# Editing a nanobody against a Paenibacillus response regulator

A histidine on a helix, able both to hydrogen-bond and to offer its ring for packing, marks this site on a DNA-binding LytR/AlgR family response regulator from an unclassified Paenibacillus.

Target sequence: MGESERIVFPVLRKDGHSFSVDYVALEDIEFFEFIDNRVWAFTPNGKFQMLHTITDYAHLDGFAQTDRPFVVNQSRVVAFDPTWSQVLFKNKSRANVSGNLAKMLRSWLNHLPKV

Starting nanobody: QVQLVESGGGSVQAGGSLRLSCAASGNFLGIFWRGWFRQAPGKEREGVAALNAVDGTTYYADSVKGRFTVSLDNAKNTVYLQMNSLKPEDTALYYCAASKSLDLRDVLSPSEYVYWGQGTQVTVSA

This is the structural model for those sequences.
């Protein structure tokens, strides 16, 4: 069965010299990252530029801000790397966890497999 | 989602004390700010106290400084507002609120907070 009920975000996709509207499902997003004044959603199928601030995405259910530029989807995290203080996703992407926030997130991070 | 439930409201004579509690439940991971707000009849909701759960820093409205204390019990995931030397002008519906944002521009502004409780009434008689 495909996804029958889900939250999606409209994004612009460049298609040659024009733009088309595409959609990214919330459950497909691994994390949001703020890079060069832009917020990006990272998914297994690529990254998409978002229209809102990292602060706005921090409030999504099941998401947690792990560092100033990172908001992660907890359900998509598969492991924690304590050496580099990063959470890992199935597609081997990584998001930082700052030292201060690792303390606040300890109960969650401790239950993750370690690499 | 995060659920916030206030308790501890009631009626007290001026000069008295009350302690409000706000228990958080649900997916409260990454709640970095807890705040107390109040709204008297006919007035706008105003910030009373806020606590940064990462470093324990507290903030208070000028009208309550020295009388109110906000604290957090991490084991119970419960924030408290100890209210001493209560005045009739403290009469209001008190709300707790929470934010998952790491940085807030104005920690006592209701617009910085996304999760809200239902409120608990505090009435201070002369």
């Amino acid at each position: 069965m495909g996804e029958s009920e889900r939250i999606v975000f409209p994004v612009l996709r460049k298609d040659g010299h024009s733009f088309s509207v595409d959609y990214v499902a919330l459950e497909d997003i691994e994390f949001f990252e703020f890079i060069d004044n832009r917020v990006w959603a990272f998914t297994p199928n690529g990254k998409f530029q978002m229209l809102h601030t990292i602060t706005d995405y921090a409030h999504l259910d099941g998401f947690a801000q792990t560092d100033r530029p990172f908001v992660v989807n907890q359900s998509r995290v598969v492991a924690f790397d304590p050496t580099w203080s990063q959470v890992l996703f199935k597609n081997k992407s990584r998001a930082n966890v700052s030292g201060n926030l690792a303390k606040m997130l300890r109960s969650w991070l401790n239950h993750l497999p370690k690499v | 989602q995060v659920q916030l439930v206030e308790s501890g409201g009631g009626s007290v004579q001026a000069g008295g004390s009350l302690r409000l509690s706000c228990a958080a439940s649900g997916n409260f991971l990454g709640i970095f700010w807890r705040g107390w707000f109040r709204q008297a009849p006919g007035k706008e909701r105003e910030g009373v106290a806020a606590l940064n759960a990462v470093d324990g820093t507290t903030y208070y409205a000028d009208s309550v400084k020295g009388r109110f204390t906000v604290s957090l019990d991490n084991a119970k995931n419960t924030v408290y507002l100890q209210m001493n030397s209560l005045k009739p002008e403290d009469t209001a519906l008190y709300y707790c609120a929470a934010s998952k944002s790491l940085d807030l521009r104005d920690v006592l502004s209701p617009s910085e907070y996304v999760y809200w409780g239902q409120g608990t009434q505090v009435t201070v008689s002369a």

Numbering is sequential along each chain, with no antibody scheme. The histidine, target His59, meets the binder's CDR3, while CDR1 and CDR2 cover a hydrophobic patch of target Leu101, Met104, Leu105 and Trp108. The structures are computed, so every effect on binding is a prediction rather than a measurement.

## S99P

What does proline do at this CDR3 position? S99P is predicted to impair binding. Binder Ser99 hydrogen-bonds to target His59, and the mutant cannot be placed reliably. Losing the hydroxyl or constraining the backbone could be responsible. The starting design remains the current lead.

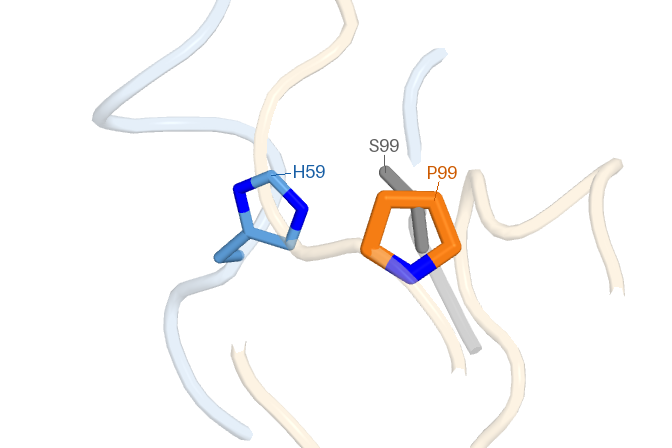
S99P laid onto the earlier pose beside target His59, with the old side chain gray, the new one orange and target residues blue. Only one of the repeated predictions is pictured each time, with dashes for its possible hydrogen bonds; only those that persist from model to model count as bonds in the text.

## N27Q/V54M/K100V

How does an edit in each CDR fare? N27Q/V54M/K100V is expected to hurt and is dropped. Beforehand, binder Asn27 only grazes the target, Val54 rests against target Asn100, Leu101 and Met104, and binder Lys100 hydrogen-bonds to the backbone of target Leu60 and Phe63. Valine's side chain cannot make those bonds, but the mutant's pose is uncertain and no edit is isolated.

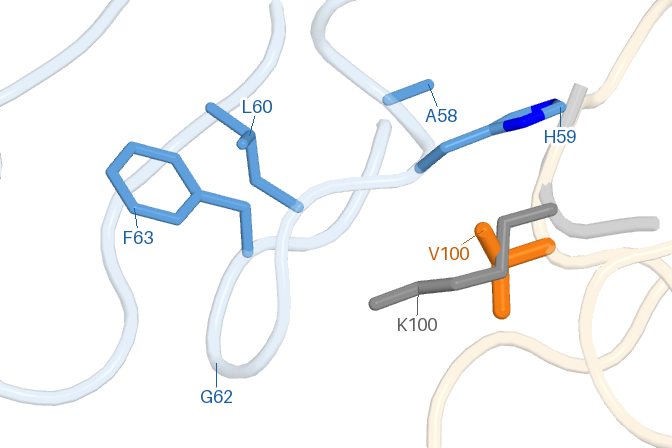
K100V near target His59, Leu60 and Phe63.

## N27Y

What follows from tyrosine at this CDR1 position? N27Y is predicted to improve binding and gives the new current lead. Binder Asn27 brushes target Asp61, Gly62 and Gln74, whereas tyrosine brushes only Gln74. These faint contacts do not explain the gain.

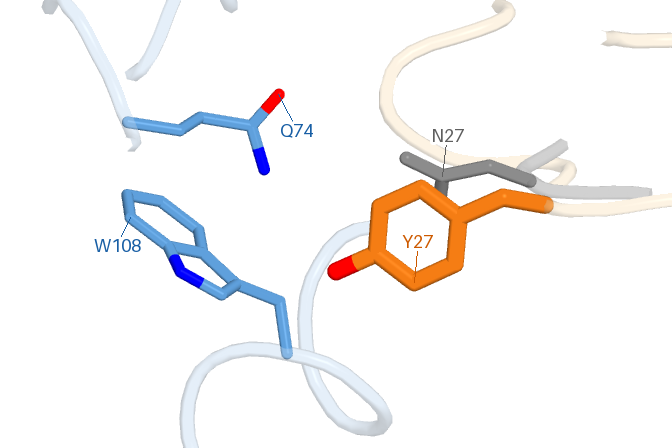
N27Y near target Gln74 and Trp108, with the old binder laid onto the new pose.

## L29T/D103S

What if a leucine and an aspartate become small hydroxyl-bearing residues? By the model, L29T/D103S is far less likely to bind, and it is discarded. Binder Leu29 lies against target Leu105 and Trp108, and binder Asp103 forms a salt bridge with target Arg68. The mutant finds no dependable pose, perhaps because it loses hydrophobic surface, negative charge or both.

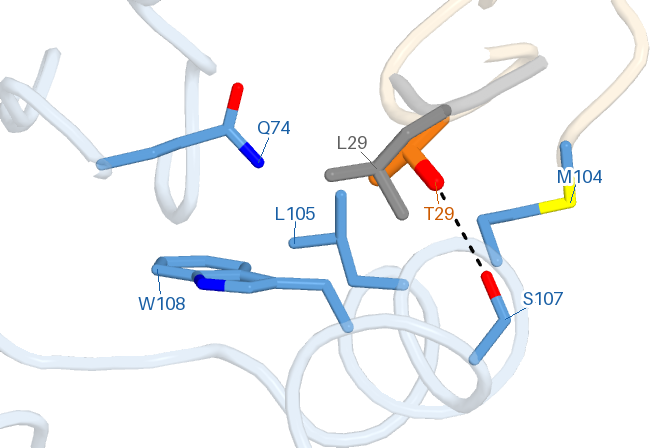
L29T near target Leu105 and Trp108.

## Y115A

How much does this CDR3 ring matter? Y115A leaves predicted binding about the same. In the current lead, binder Tyr115 only skims target Asp61, so there seems little to lose. Alanine makes no lasting contact, while binder Gln1 gains a hydrogen bond to that aspartate. The edit is not kept.

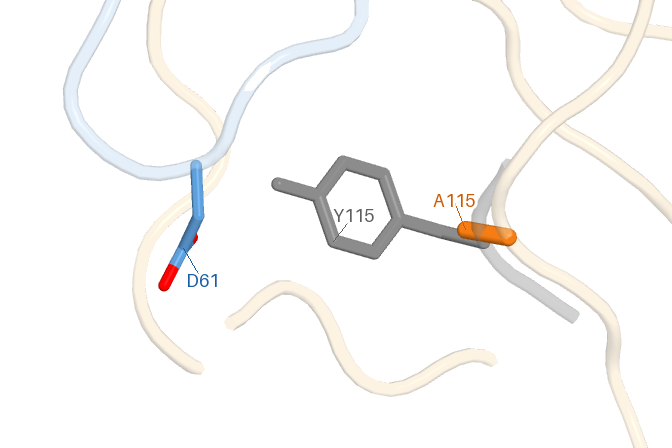
Y115A beside target Asp61.

## I31W/K100Y/D103E

How does the site take two aromatics and a longer acid? I31W/K100Y/D103E is expected to reduce affinity sharply and is set aside. Binder Ile31 lightly touches target Met104, binder Lys100 bonds to the target backbone, and binder Asp103 pairs with target Arg68. Crowding or loss of the lysine's bonds might explain the result, but the mutant has no trustworthy pose and its edits cannot be separated.

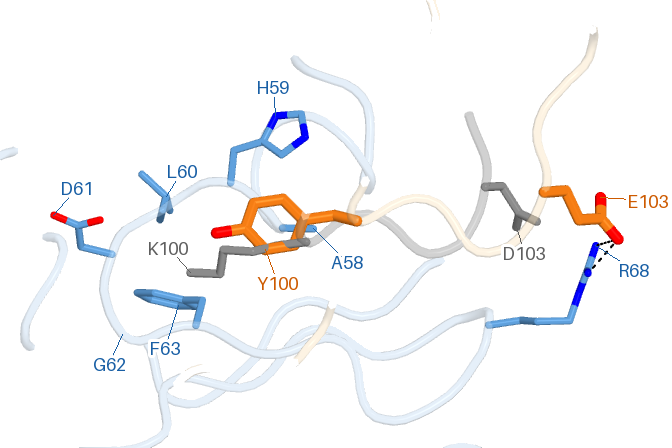
K100Y and D103E with target Leu60, Phe63 and Arg68.

## L29F/V54R/L102F

What happens with larger side chains over the hydrophobic patch? L29F/V54R/L102F is predicted to impair binding severely, so the current lead stands. Binder Leu29 meets target Leu105 and Trp108, binder Val54 meets target Leu101, and binder Leu102 nestles among target Gln65, Arg68 and Leu101. No convincing complex emerges for the mutant. Added bulk, or charge beside nonpolar surface, may be the cause.

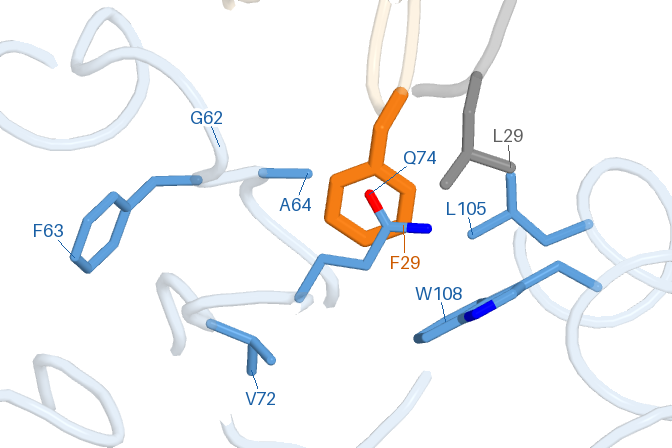
L29F among target Ala64, Gln74, Leu105 and Trp108.

## F32D

What does an acid do in place of this CDR1 phenylalanine? F32D is expected to hurt greatly and is dropped. Binder Phe32 sits against target Gln65, Leu101 and Met104, and the mutant's placement is unresolved. A carboxylate probably pays heavily for shedding water beside leucine and methionine.

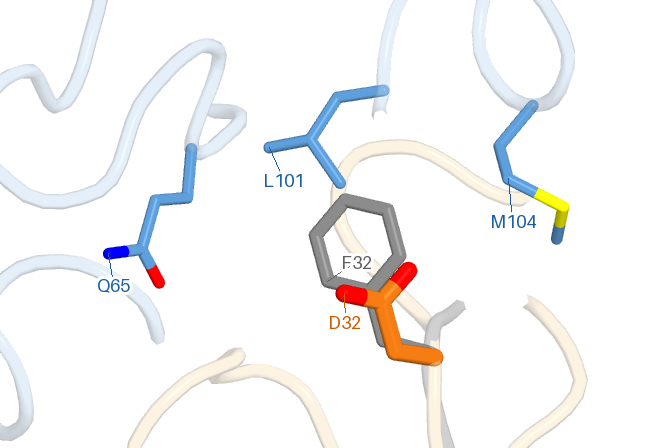
F32D laid onto the earlier pose, with target Gln65, Leu101 and Met104.

## Y27N/D103E/Y115F

What comes of restoring asparagine alongside two conservative edits? Y27N/D103E/Y115F is expected to enhance affinity, and this mutant becomes the current lead. Binder Asn27 resumes its light contacts, and Glu103 preserves the salt bridge to target Arg68. Binder Phe115 leans on target His59, whereas tyrosine only skimmed target Asp61.

Elsewhere, binder Leu29 adds contact with target Ala64 and Gln74, and binder Ala53 with target Met104. Hydrogen bonds disappear from binder Ser101 to target Thr55 and His59, and from binder Leu102 to target Gln65. The added packing may outweigh those losses, though no single edit can take the credit.

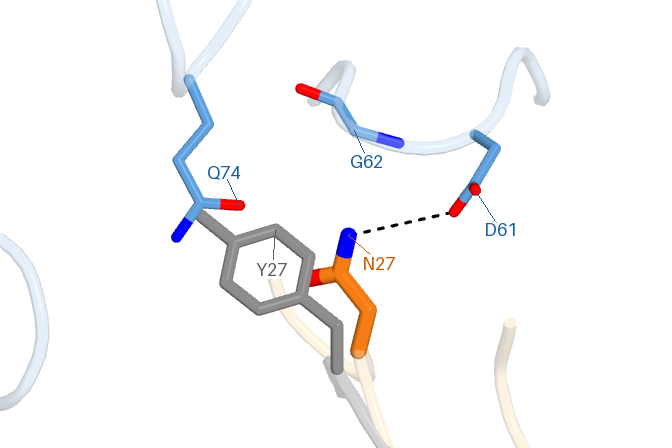
Y27N near target Asp61, Gly62 and Gln74, with the old binder laid onto the new pose.

## G30D

What if this CDR1 glycine becomes aspartate? G30D makes the nanobody much less likely to bind, by the model, and is not kept. Binder Gly30 grazes target Ala64 and Leu105, while aspartate presses against target Met104. Binder Val54, Leu102 and Glu103 gain contacts, but Lys100 loses its packing against target Ala58. Charge on the hydrophobic patch, or lost backbone freedom, plausibly costs more than the new contacts repay.

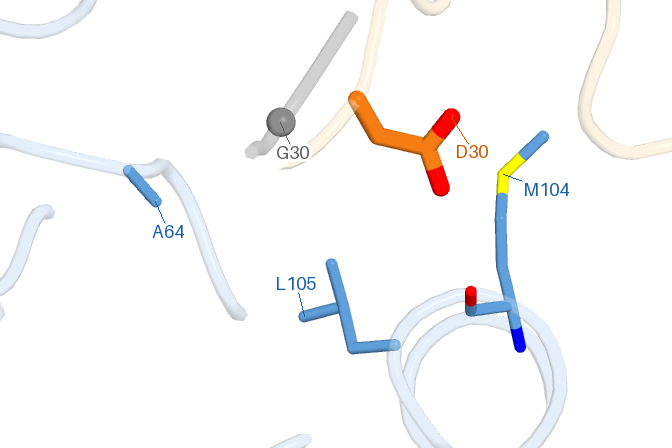
G30D with target Ala64, Met104 and Leu105.

## L29I/S101F

How do a leucine isomer and a new ring fare together? A large drop in affinity is expected for L29I/S101F, leaving the current lead unchanged. Binder Leu29 fits among target Ala64, Gln74, Leu105 and Trp108, and binder Ser101 just reaches target Thr55 and His59. The mutant lacks a reliable pose; either altered branching or the ring's bulk could spoil the fit.

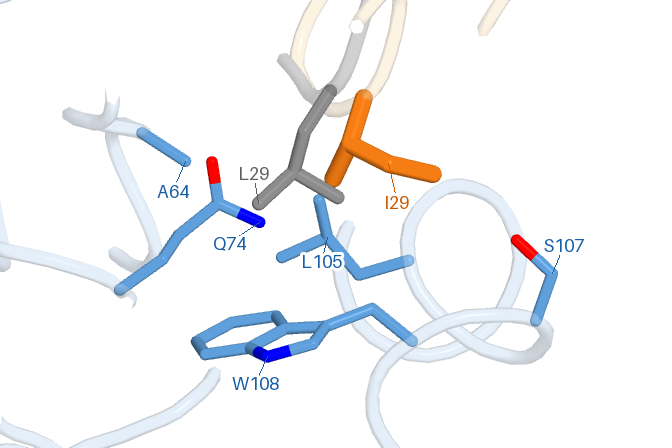
L29I among target Ala64, Gln74, Leu105 and Trp108.

## A53G/R105S

What does trimming side chains in CDR2 and CDR3 do? A53G/R105S is expected to help, and both edits carry forward. Binder Gly53 retains only a trace of alanine's contact with target Met104, and binder position 105 makes no steady contact before or after. Binder Gln1 trades packing against target Asp61 for a hydrogen bond from its own backbone, and binder Val54 gains contact with target Asn100. The loops may settle differently, but the contacts offer no clear explanation.

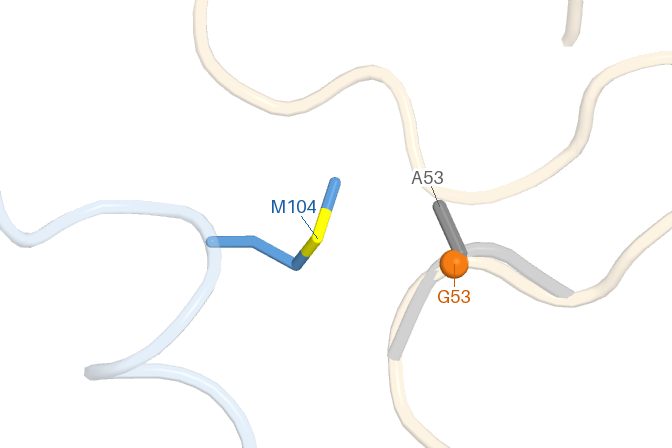
A53G beside target Met104.

## N27I/S101L

What if two lightly engaged polar residues turn hydrophobic? N27I/S101L is predicted to impair binding greatly and is discarded. Binder Asn27 skims target Asp61 and Gly62, and binder Ser101 skims target Thr55 and His59. The mutant cannot be positioned with confidence. As with S101F, there may be too little room at binder position 101, although neither edit is tested alone.

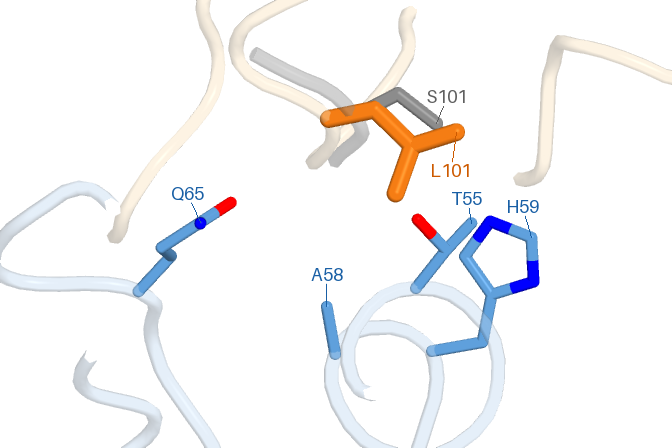
S101L near target Thr55, Ala58, His59 and Gln65.

## G53P

How does CDR2 respond to proline in place of glycine? By the model, G53P is far less likely to bind, so glycine stays. Binder Gly53 has only marginal contact with target Met104, and the mutant has no settled pose. Since both alanine and glycine are accommodated here, proline's ring may distort the loop.

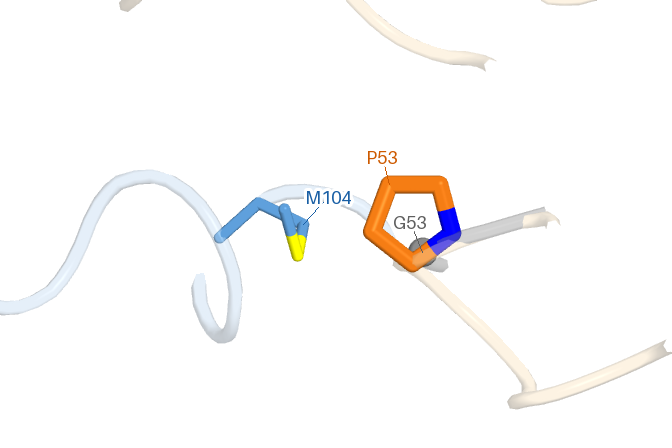
G53P laid onto the earlier pose beside target Met104.

## F32V

What happens when valine replaces the CDR1 ring facing the hydrophobic patch? F32V is predicted to improve binding and is kept. Binder Phe32 contacts target Gln65, Leu101 and Met104, of which valine retains only Met104. Binder Lys100 gains a hydrogen bond to the backbone of target Ala58, while binder Val54 loses contact with target Leu101. Taken with F32D, this suggests that nonpolar character matters more than a ring, and that a smaller residue may let CDR3 seat better.

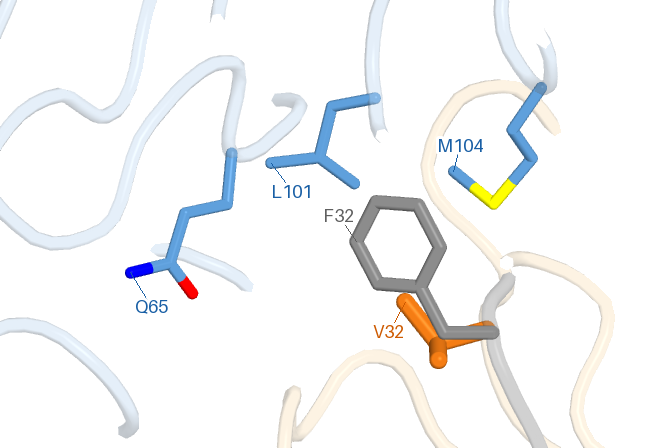
F32V with target Gln65, Leu101 and Met104.

## The design with F32V/A53G/D103E/R105S/Y115F

This last mutant is the best overall. Its modelled interface is confident, and it is predicted to be far more likely to bind than the starting nanobody.

Final sequence: QVQLVESGGGSVQAGGSLRLSCAASGNFLGIVWRGWFRQAPGKEREGVAALNGVDGTTYYADSVKGRFTVSLDNAKNTVYLQMNSLKPEDTALYYCAASKSLELSDVLSPSEYVFWGQGTQVTVSA

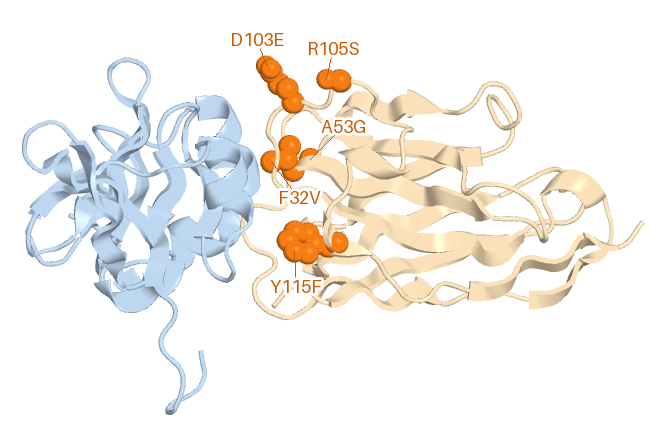
The final complex, with the target pale blue, the binder pale orange and side chains that differ from the start as orange spheres.

## What this target wants

The predictions favor a CDR3 that surrounds target His59, with binder Ser99 hydrogen-bonding to it and Val114 and Phe115 supplying nonpolar contact. Binder Lys100 provides a long hydrogen-bond donor for the backbone of target Ala58, Leu60 and Phe63. An acid at binder position 103 pairs with target Arg68, beside the hydrophobic binder Leu102.

Over the hydrophobic patch, they favor binder Leu29 against target Leu105 and Trp108, and a compact nonpolar residue at binder position 32 against target Met104. Nearby, binder Val54 meets target Asn100, while binder Gln1 and Asn27 hydrogen-bond to target Asp61.

Single edits argue against aspartate at binder positions 30 and 32 and proline at 53 and 99. Less certainly, combined edits argue against replacing binder Leu29 or Lys100, enlarging Val54 or Ser101, or removing the charge at 103.